The target is a CHCH domain-containing protein from Scenedesmaceae.

Target sequence: MPPQQNAAGTNSDRYMRAFASSLAACSAQAQAYGKCLSDRLPEVEKGCCQREFQSLKQCFVKEFKARKRG

Starting nanobody binder, numbered sequentially: EVQLVESGGGLVQPGGSLRLSCAASGVTFGPIAVGWFRQAPGKGREFVATHLAILSISRTNYADSVKGRFTISRDNAGNSVYLQMNSLRAEDTAVYYCLFVTLEGLLRGEEYFYWGQGTQVTVSS

This is the structural model for those sequences.
């Protein structure tokens, strides 16, 4: 989970807030990815949850684009 | 870039305690998952503990062999993770590695897994 941001108002802070809110808008996909990672123990490695990661990415990219000009 | 440094290992007698730390630098967003793994001489890497924290979900898992003795935790900033190890036994002797999983590469479609270099824990009288 990204850290709770201070309300500083910088461009970097705005980017971080957009990232966090976009991830929140994709909560179902993020939870599915996180659960998949948890279920793959003890053999967690890059790519083991590719389907869940791609679903999260597709949602996140859409949501993030909507926010970077907002 | 991102670097993970484990510390807190050492030599301890059976029944003793150690607290391992894993500090991350270069991370822009906190990890969604952190974990501890260990590798004893001549054996494969073994899962010890994980903490998943994504959005409102928080889940902690432990290997059966360490339940009730080890506790994983994180500081508020999320860039450090800890493993409190109590009631240590000889079979806990291993090199302990931390793992961070982050979403920094999400826009580029890339998964970022980061492993530490390891810290030695030796439980011996």
């Amino acid at each position: 989970m990204p850290p709770q941001q201070n309300a500083a108002g910088t461009n970097s802070d705005r980017y971080m807030r957009a990232f966090a809110s976009s991830l929140a808008a994709c909560s179902a996909q993020a939870q599915a990815y996180g659960k998949c990672l948890s279920d793959r123990l003890p053999e967690v490695e890059k790519g083991c949850c590719q389907r869940e990661f791609q679903s999260l990415k597709q949602c996140f990219v859409k949501e993030f684009k909507a926010r970077k000009r907002g | 870039e991102v670097q993970l440094v484990e510390s807190g290992g050492g030599l301890v007698q059976p029944g003793g305690s150690l607290r391992l730390s894993c500090a991350a630098s270069g991370v822009t967003f906190g990890p969604i998952a952190v974990g501890w793994f260990r590798q004893a001489p001549g054996k494969g890497r073994e899962f010890v503990a994980t903490h998943l924290a994504i959005l409102s979900i928080s889940r902690t898992n432990y290997a059966d062999s360490v339940k009730g003795r080890f506790t994983i935790s994180r500081d508020n900033a999320g860039n450090s993770v800890y493993l409190q190890m109590n009631s240590l036994r000889a079979e806990d002797t291993a090199v302990y590695y931390c793992l961070f999983v982050t979403l920094e590469g999400l826009l580029r479609g890339e998964e970022y897994f980061y492993w530490g270099q390891g810290t030695q824990v030796t439980v011996s009288s």

Every structure and binding outcome here is a computed prediction; none was measured.

Problem: For binding to the target, is the T28R+L103S variant an upgrade or a downgrade?

Solution: A predicted downgrade from the starting design, which stays. The binder's Leu103, in CDR3, nestles against the target's Leu23, Tyr33 and Leu56, while Thr28 in CDR1 only grazes target Met16. The variant cannot be placed reliably. Putting a small polar serine in that hydrophobic patch is the likelier culprit, but this round does not separate the changes.

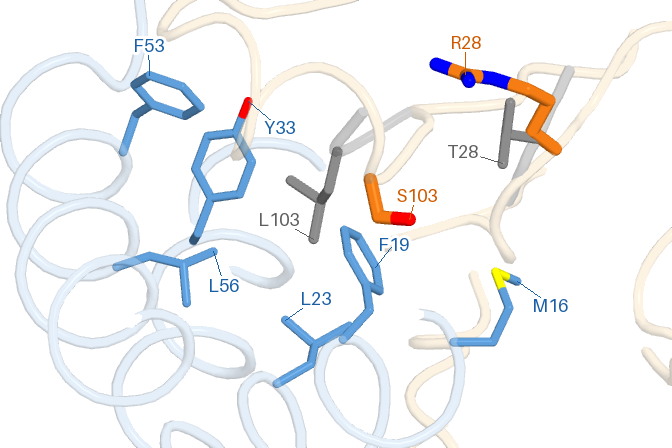
T28R+L103S near target Met16, Leu23, Tyr33 and Leu56, with old side chains gray, new ones orange and target residues blue. These views use one predicted model apiece and draw its polar contacts as dashes; some don't hold up in repeat predictions, and the text doesn't count them.

Problem: What is the net effect of I57L on binding?

Solution: A predicted net gain, so the change is kept. At this CDR2 position, isoleucine rests on the target's Gln31, whereas leucine also reaches Gly34 and Lys35. Leucine branches farther from the backbone, which may let it lie better along this helix.

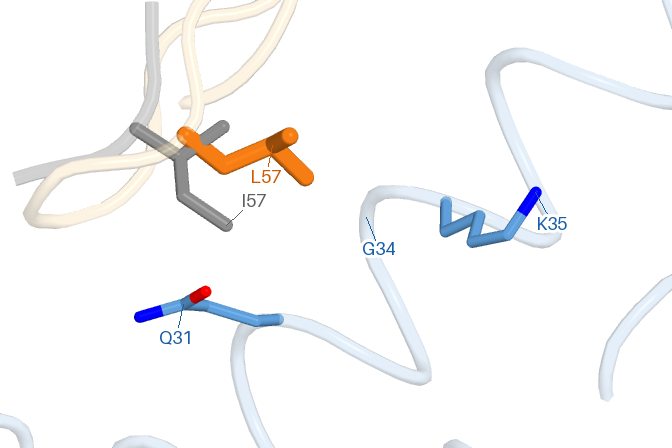
I57L beside target Gln31, Gly34 and Lys35.

Problem: What happens to binding when the binder carries L107P?

Solution: Predicted binding improves, and proline is carried forward. This CDR3 residue keeps the target's Phe60 and Phe64 as partners and trades Val61 for Phe19. Elsewhere, binder Thr28 and Arg59 settle onto target Met16 and Lys35, while Leu103 leaves target Leu56. Proline's compact ring may suit the aromatic cluster and steady the loop.

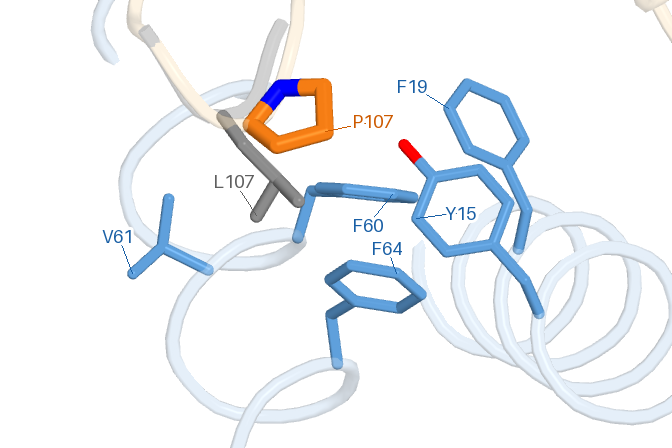
L107P among target Phe19, Phe60, Val61 and Phe64.

Problem: Does L106Y make the binder–target association less stable?

Solution: Yes, it is predicted to be far less stable than with the best design so far. Leu106 in CDR3 fits against the target's Phe53, Leu56, Lys57 and Phe60. With tyrosine, no trustworthy binding arrangement emerges. Its rigid ring and hydroxyl are probably too much for this largely nonpolar site, and leucine stays.

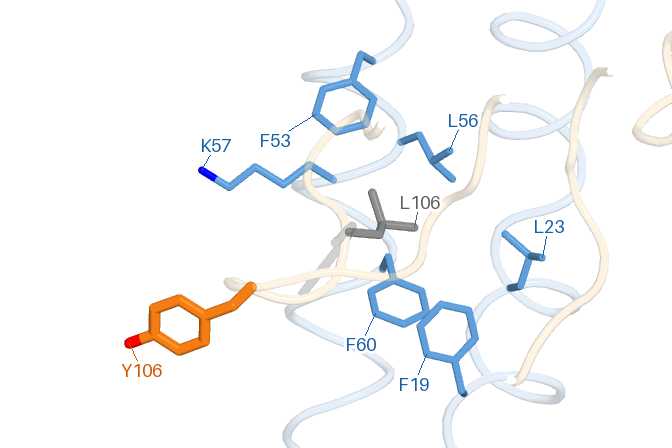
L106Y laid onto the earlier design's pose, near target Phe53, Leu56, Lys57 and Phe60.

Problem: Is the F113I variant predicted to be the better binder?

Solution: No, it is predicted to be worse and is set aside. Phe113 in CDR3 leans on target Leu41, while isoleucine meets Val44 and Glu45 instead. Binder Phe37 and Leu99 pick up contacts nearby, but Arg59 leaves target Lys35 and Ser38, and binder Asn61 loses its hydrogen bond to the Ser38 backbone. The smaller side chain seems to alter how the binder sits.

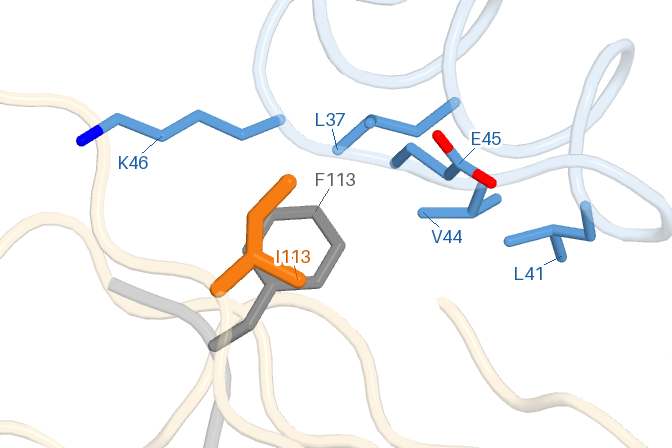
F113I near target Leu41, Val44, Glu45 and Lys46.

Problem: Is L55G expected to increase affinity for the target?

Solution: No, a decrease is expected, so leucine remains. Leu55 in CDR2 covers the target's Leu23, Ala24 and Ser27, while glycine makes no lasting contact. Small gains in CDR3 come with further losses at binder Leu52 and Arg59. Removing the side chain likely uncovers this patch and loosens the loop.

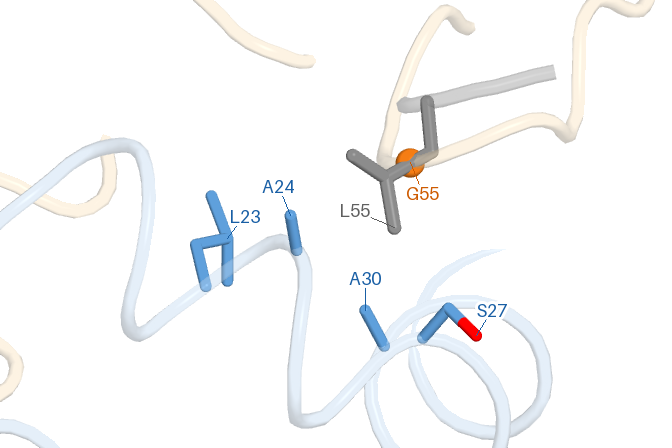
L55G beside target Leu23, Ala24, Ser27 and Ala30.

Problem: Is the V101H variant an upgrade or a downgrade for binding?

Solution: Neither; the prediction is a sideways move, and valine stays. Val101 in CDR3 only brushes the target's Leu37 and Leu41. Histidine adds a hydrogen bond to target Tyr33, but binder Glu111 stops resting against that ring, and Arg59 loses target Lys35 and a salt bridge to Asp39. The gain and losses may cancel.

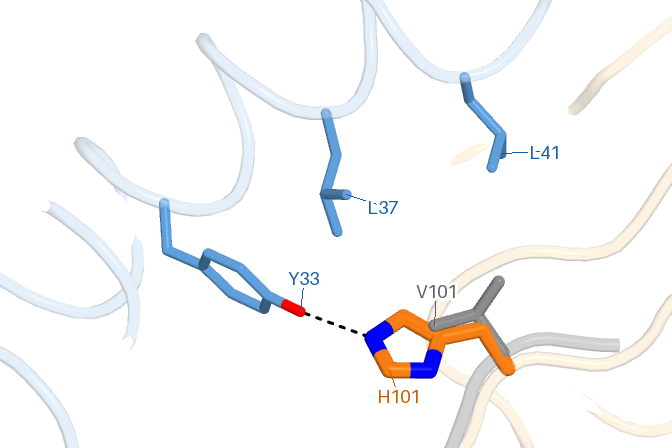
V101H near target Tyr33, Leu37 and Leu41.

Problem: What is the net effect of adding L55A+L106M to the best design so far?

Solution: A net loss in predicted binding, so neither change is kept. Of leucine's target partners, Ala55 retains only Ser27, and its CDR2 neighbors Leu57 and Arg59 also shed contacts. Met106 touches the same residues as Leu106. That points toward position 55, echoing the glycine round, though methionine may share the blame.

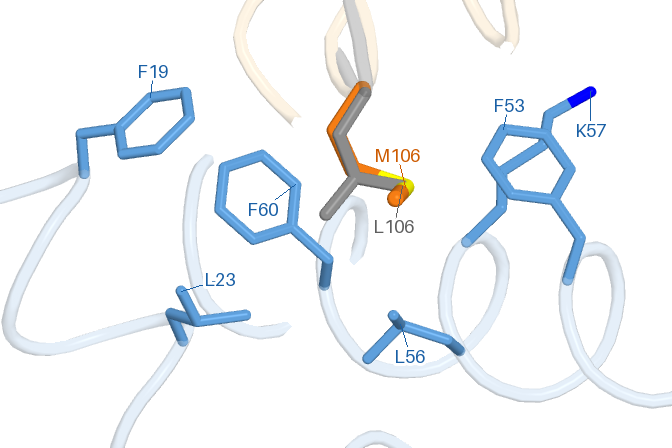
L106M among target Phe53, Leu56, Lys57 and Phe60.

Problem: What happens to binding with T28I+P107L?

Solution: Predicted binding stays about level, and Thr28 and Pro107 remain. Ile28 touches target Met16 more lightly than threonine does, and Leu107 returns from target Phe19 to Val61. The contacts do not explain why undoing the proline change costs so little here. Its advantage may depend on the rest of the sequence.

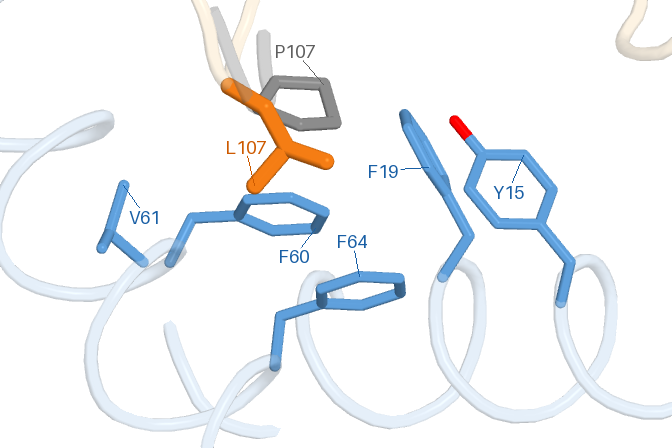
P107L among target Phe19, Phe60, Val61 and Phe64.

Problem: Does L106M+F113M make the association less stable?

Solution: Yes, the modelled association weakens, and the pair is dropped. Met106 again keeps leucine's partners, while Met113 only skims target Leu41, where phenylalanine makes firm contact. Losing the aromatic ring could explain this, as with F113I. However, both variants containing Met106 fare worse, so its greater flexibility may also carry a cost.

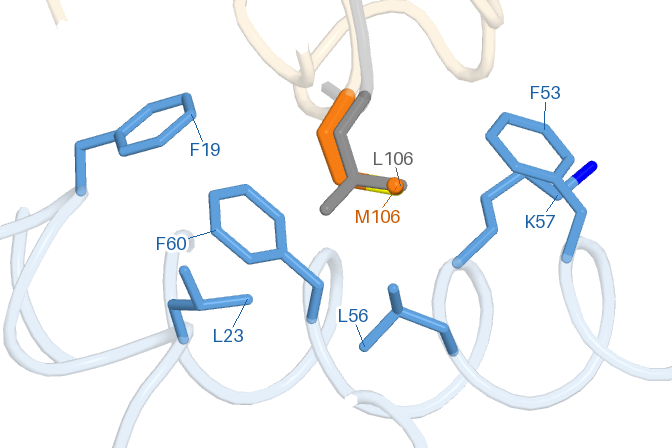
L106M near target Phe19, Leu23, Phe53, Leu56, Lys57 and Phe60.

Problem: Is the G109W variant predicted to bind better?

Solution: No, it is predicted to be far worse, and glycine stays. Gly109 in CDR3 lies just within reach of the target's Phe53 and Lys57, and the tryptophan variant yields no convincing complex. There may be no room for so large a ring, or the loop may need a backbone shape that glycine adopts easily.

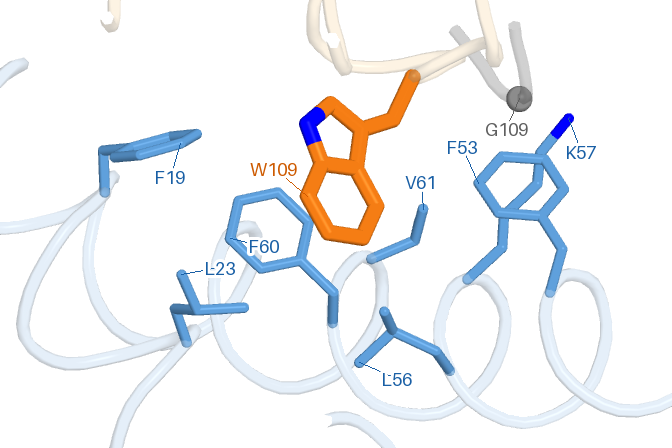
G109W with target Phe53, Leu56, Lys57, Phe60 and Val61.

Problem: Is A33L+I54V expected to increase affinity?

Solution: Yes, an increase is expected, and both changes are kept. Val54 in CDR2 adds target Gln31 to isoleucine's contact with Ala30. In CDR1, Leu33 grazes target Leu37 and Val44, where alanine grazes Leu41. Binder Phe47, Leu103 and Glu111 gain contacts as Leu52, Leu55 and Leu57 give some up. This suggests a better overall seating, which cannot be credited to either change alone.

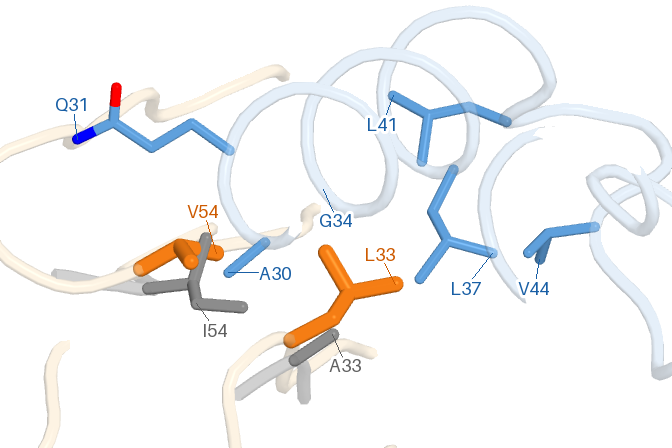
A33L+I54V near target Ala30, Gln31, Leu37, Leu41 and Val44.

Problem: For binding, is E104Q an upgrade or a downgrade?

Solution: Neither, by prediction, so glutamate stays. Both side chains at this CDR3 position make only glancing contact with target Phe19, which suggests the negative charge matters little here.

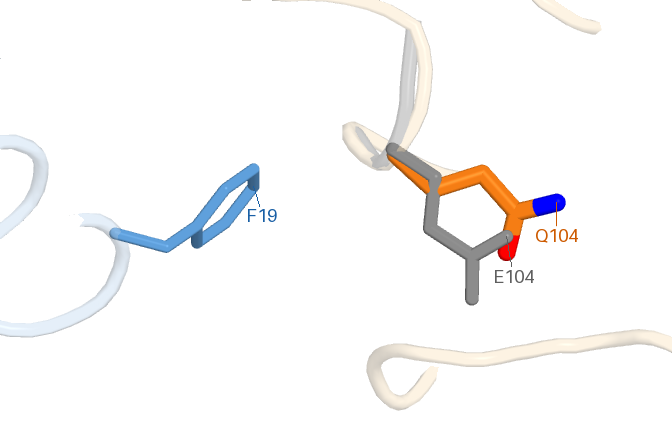
E104Q beside target Phe19.

Problem: What is the net effect of E111R on binding?

Solution: A predicted net loss, and the change is discarded. Glu111 in CDR3 hydrogen-bonds to the target's Tyr33 and Gly47 backbone and, through its own backbone, to Lys46. Arginine keeps a contact with target Phe53 but bonds to Gln50 and the Cys48 backbone instead. The longer, positive side chain finds new partners, which apparently cannot replace the original network.

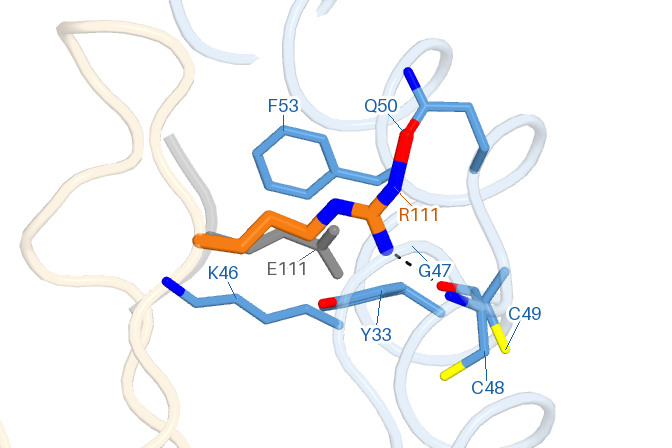
E111R among target Tyr33, Lys46, Gly47, Cys48, Gln50 and Phe53.

Problem: What happens to binding when the binder carries E111Y?

Solution: Predicted binding deteriorates sharply, so Glu111 remains. Tyrosine still lies against target Lys46 and Phe53 and bonds to the Gly47 backbone, but the hydrogen bonds to Tyr33 and Lys46 disappear. Binder Leu103 also slips off target Leu23. Both replacements for glutamate lose those same bonds, suggesting that they help anchor the loop.

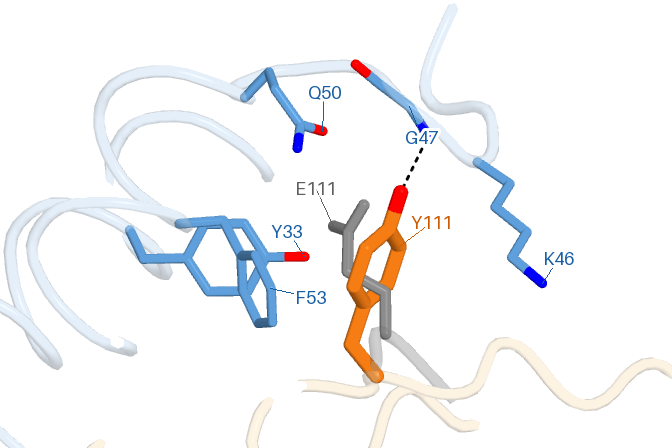
E111Y among target Tyr33, Lys46, Gly47, Gln50 and Phe53.

Problem: Does V34A make the association less stable?

Solution: No, computed stability is about the same, and valine is retained. Neither residue at this CDR1 position holds a contact with the target. Binder Leu55 and Val101 pick up target Leu23 and Leu37 while Phe29 lets go of target Tyr15, indirect shifts that seem to balance.

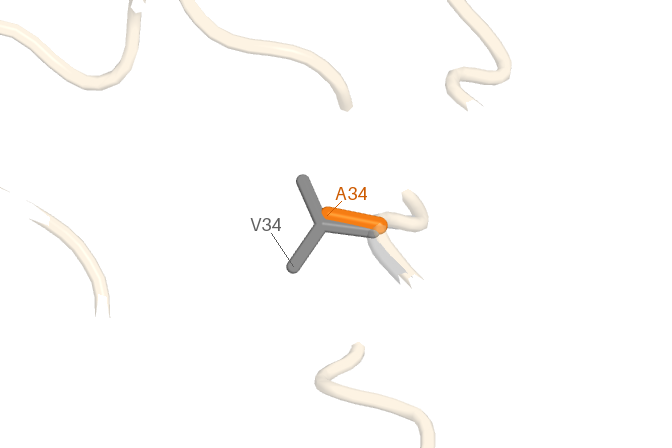
V34A, with no target residue close enough to be drawn.

The best design overall carries A33L+I54V+I57L+L107P and is predicted to bind far better than the start, with a confidently modelled interface.

Final sequence: EVQLVESGGGLVQPGGSLRLSCAASGVTFGPILVGWFRQAPGKGREFVATHLAVLSLSRTNYADSVKGRFTISRDNAGNSVYLQMNSLRAEDTAVYYCLFVTLEGLPRGEEYFYWGQGTQVTVSS

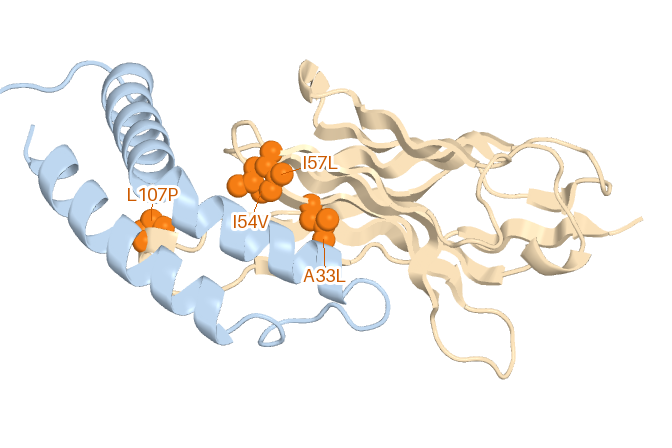
The whole final complex, with the target pale blue, the binder pale orange and side chains that differ from the start as orange spheres.

So what does this target want? The predictions favor closely fitting hydrophobic side chains against its helices. In CDR3, that means Leu103 against target Leu23, Tyr33 and Leu56, Leu106 against target Phe53, Leu56 and Phe60, and Pro107 among the phenylalanines, though leucine can also serve there. Binder Phe29, never changed, covers target Tyr15, Met16 and Phe19. In CDR2, they favor Leu57, a full-sized leucine at 55, and Val54 in company with CDR1's Leu33.

Around the target's loop, the predictions favor an aromatic Phe113 on target Val44, Glu45 and Lys46, and a glutamate at 111 linking target Tyr33 to that loop. Binder Ser56, Arg59 and Asn61 add modelled polar links to target Gln31, Asp39 and Ser38, respectively, although no round tests them directly.

They disfavor bulky rings at binder positions 106 and 109, trimming Leu55, and replacing Glu111 or Phe113, and probably a small polar residue at 103 too. A new hydrogen bond is not enough by itself, so judge each change by what it displaces as well as what it adds.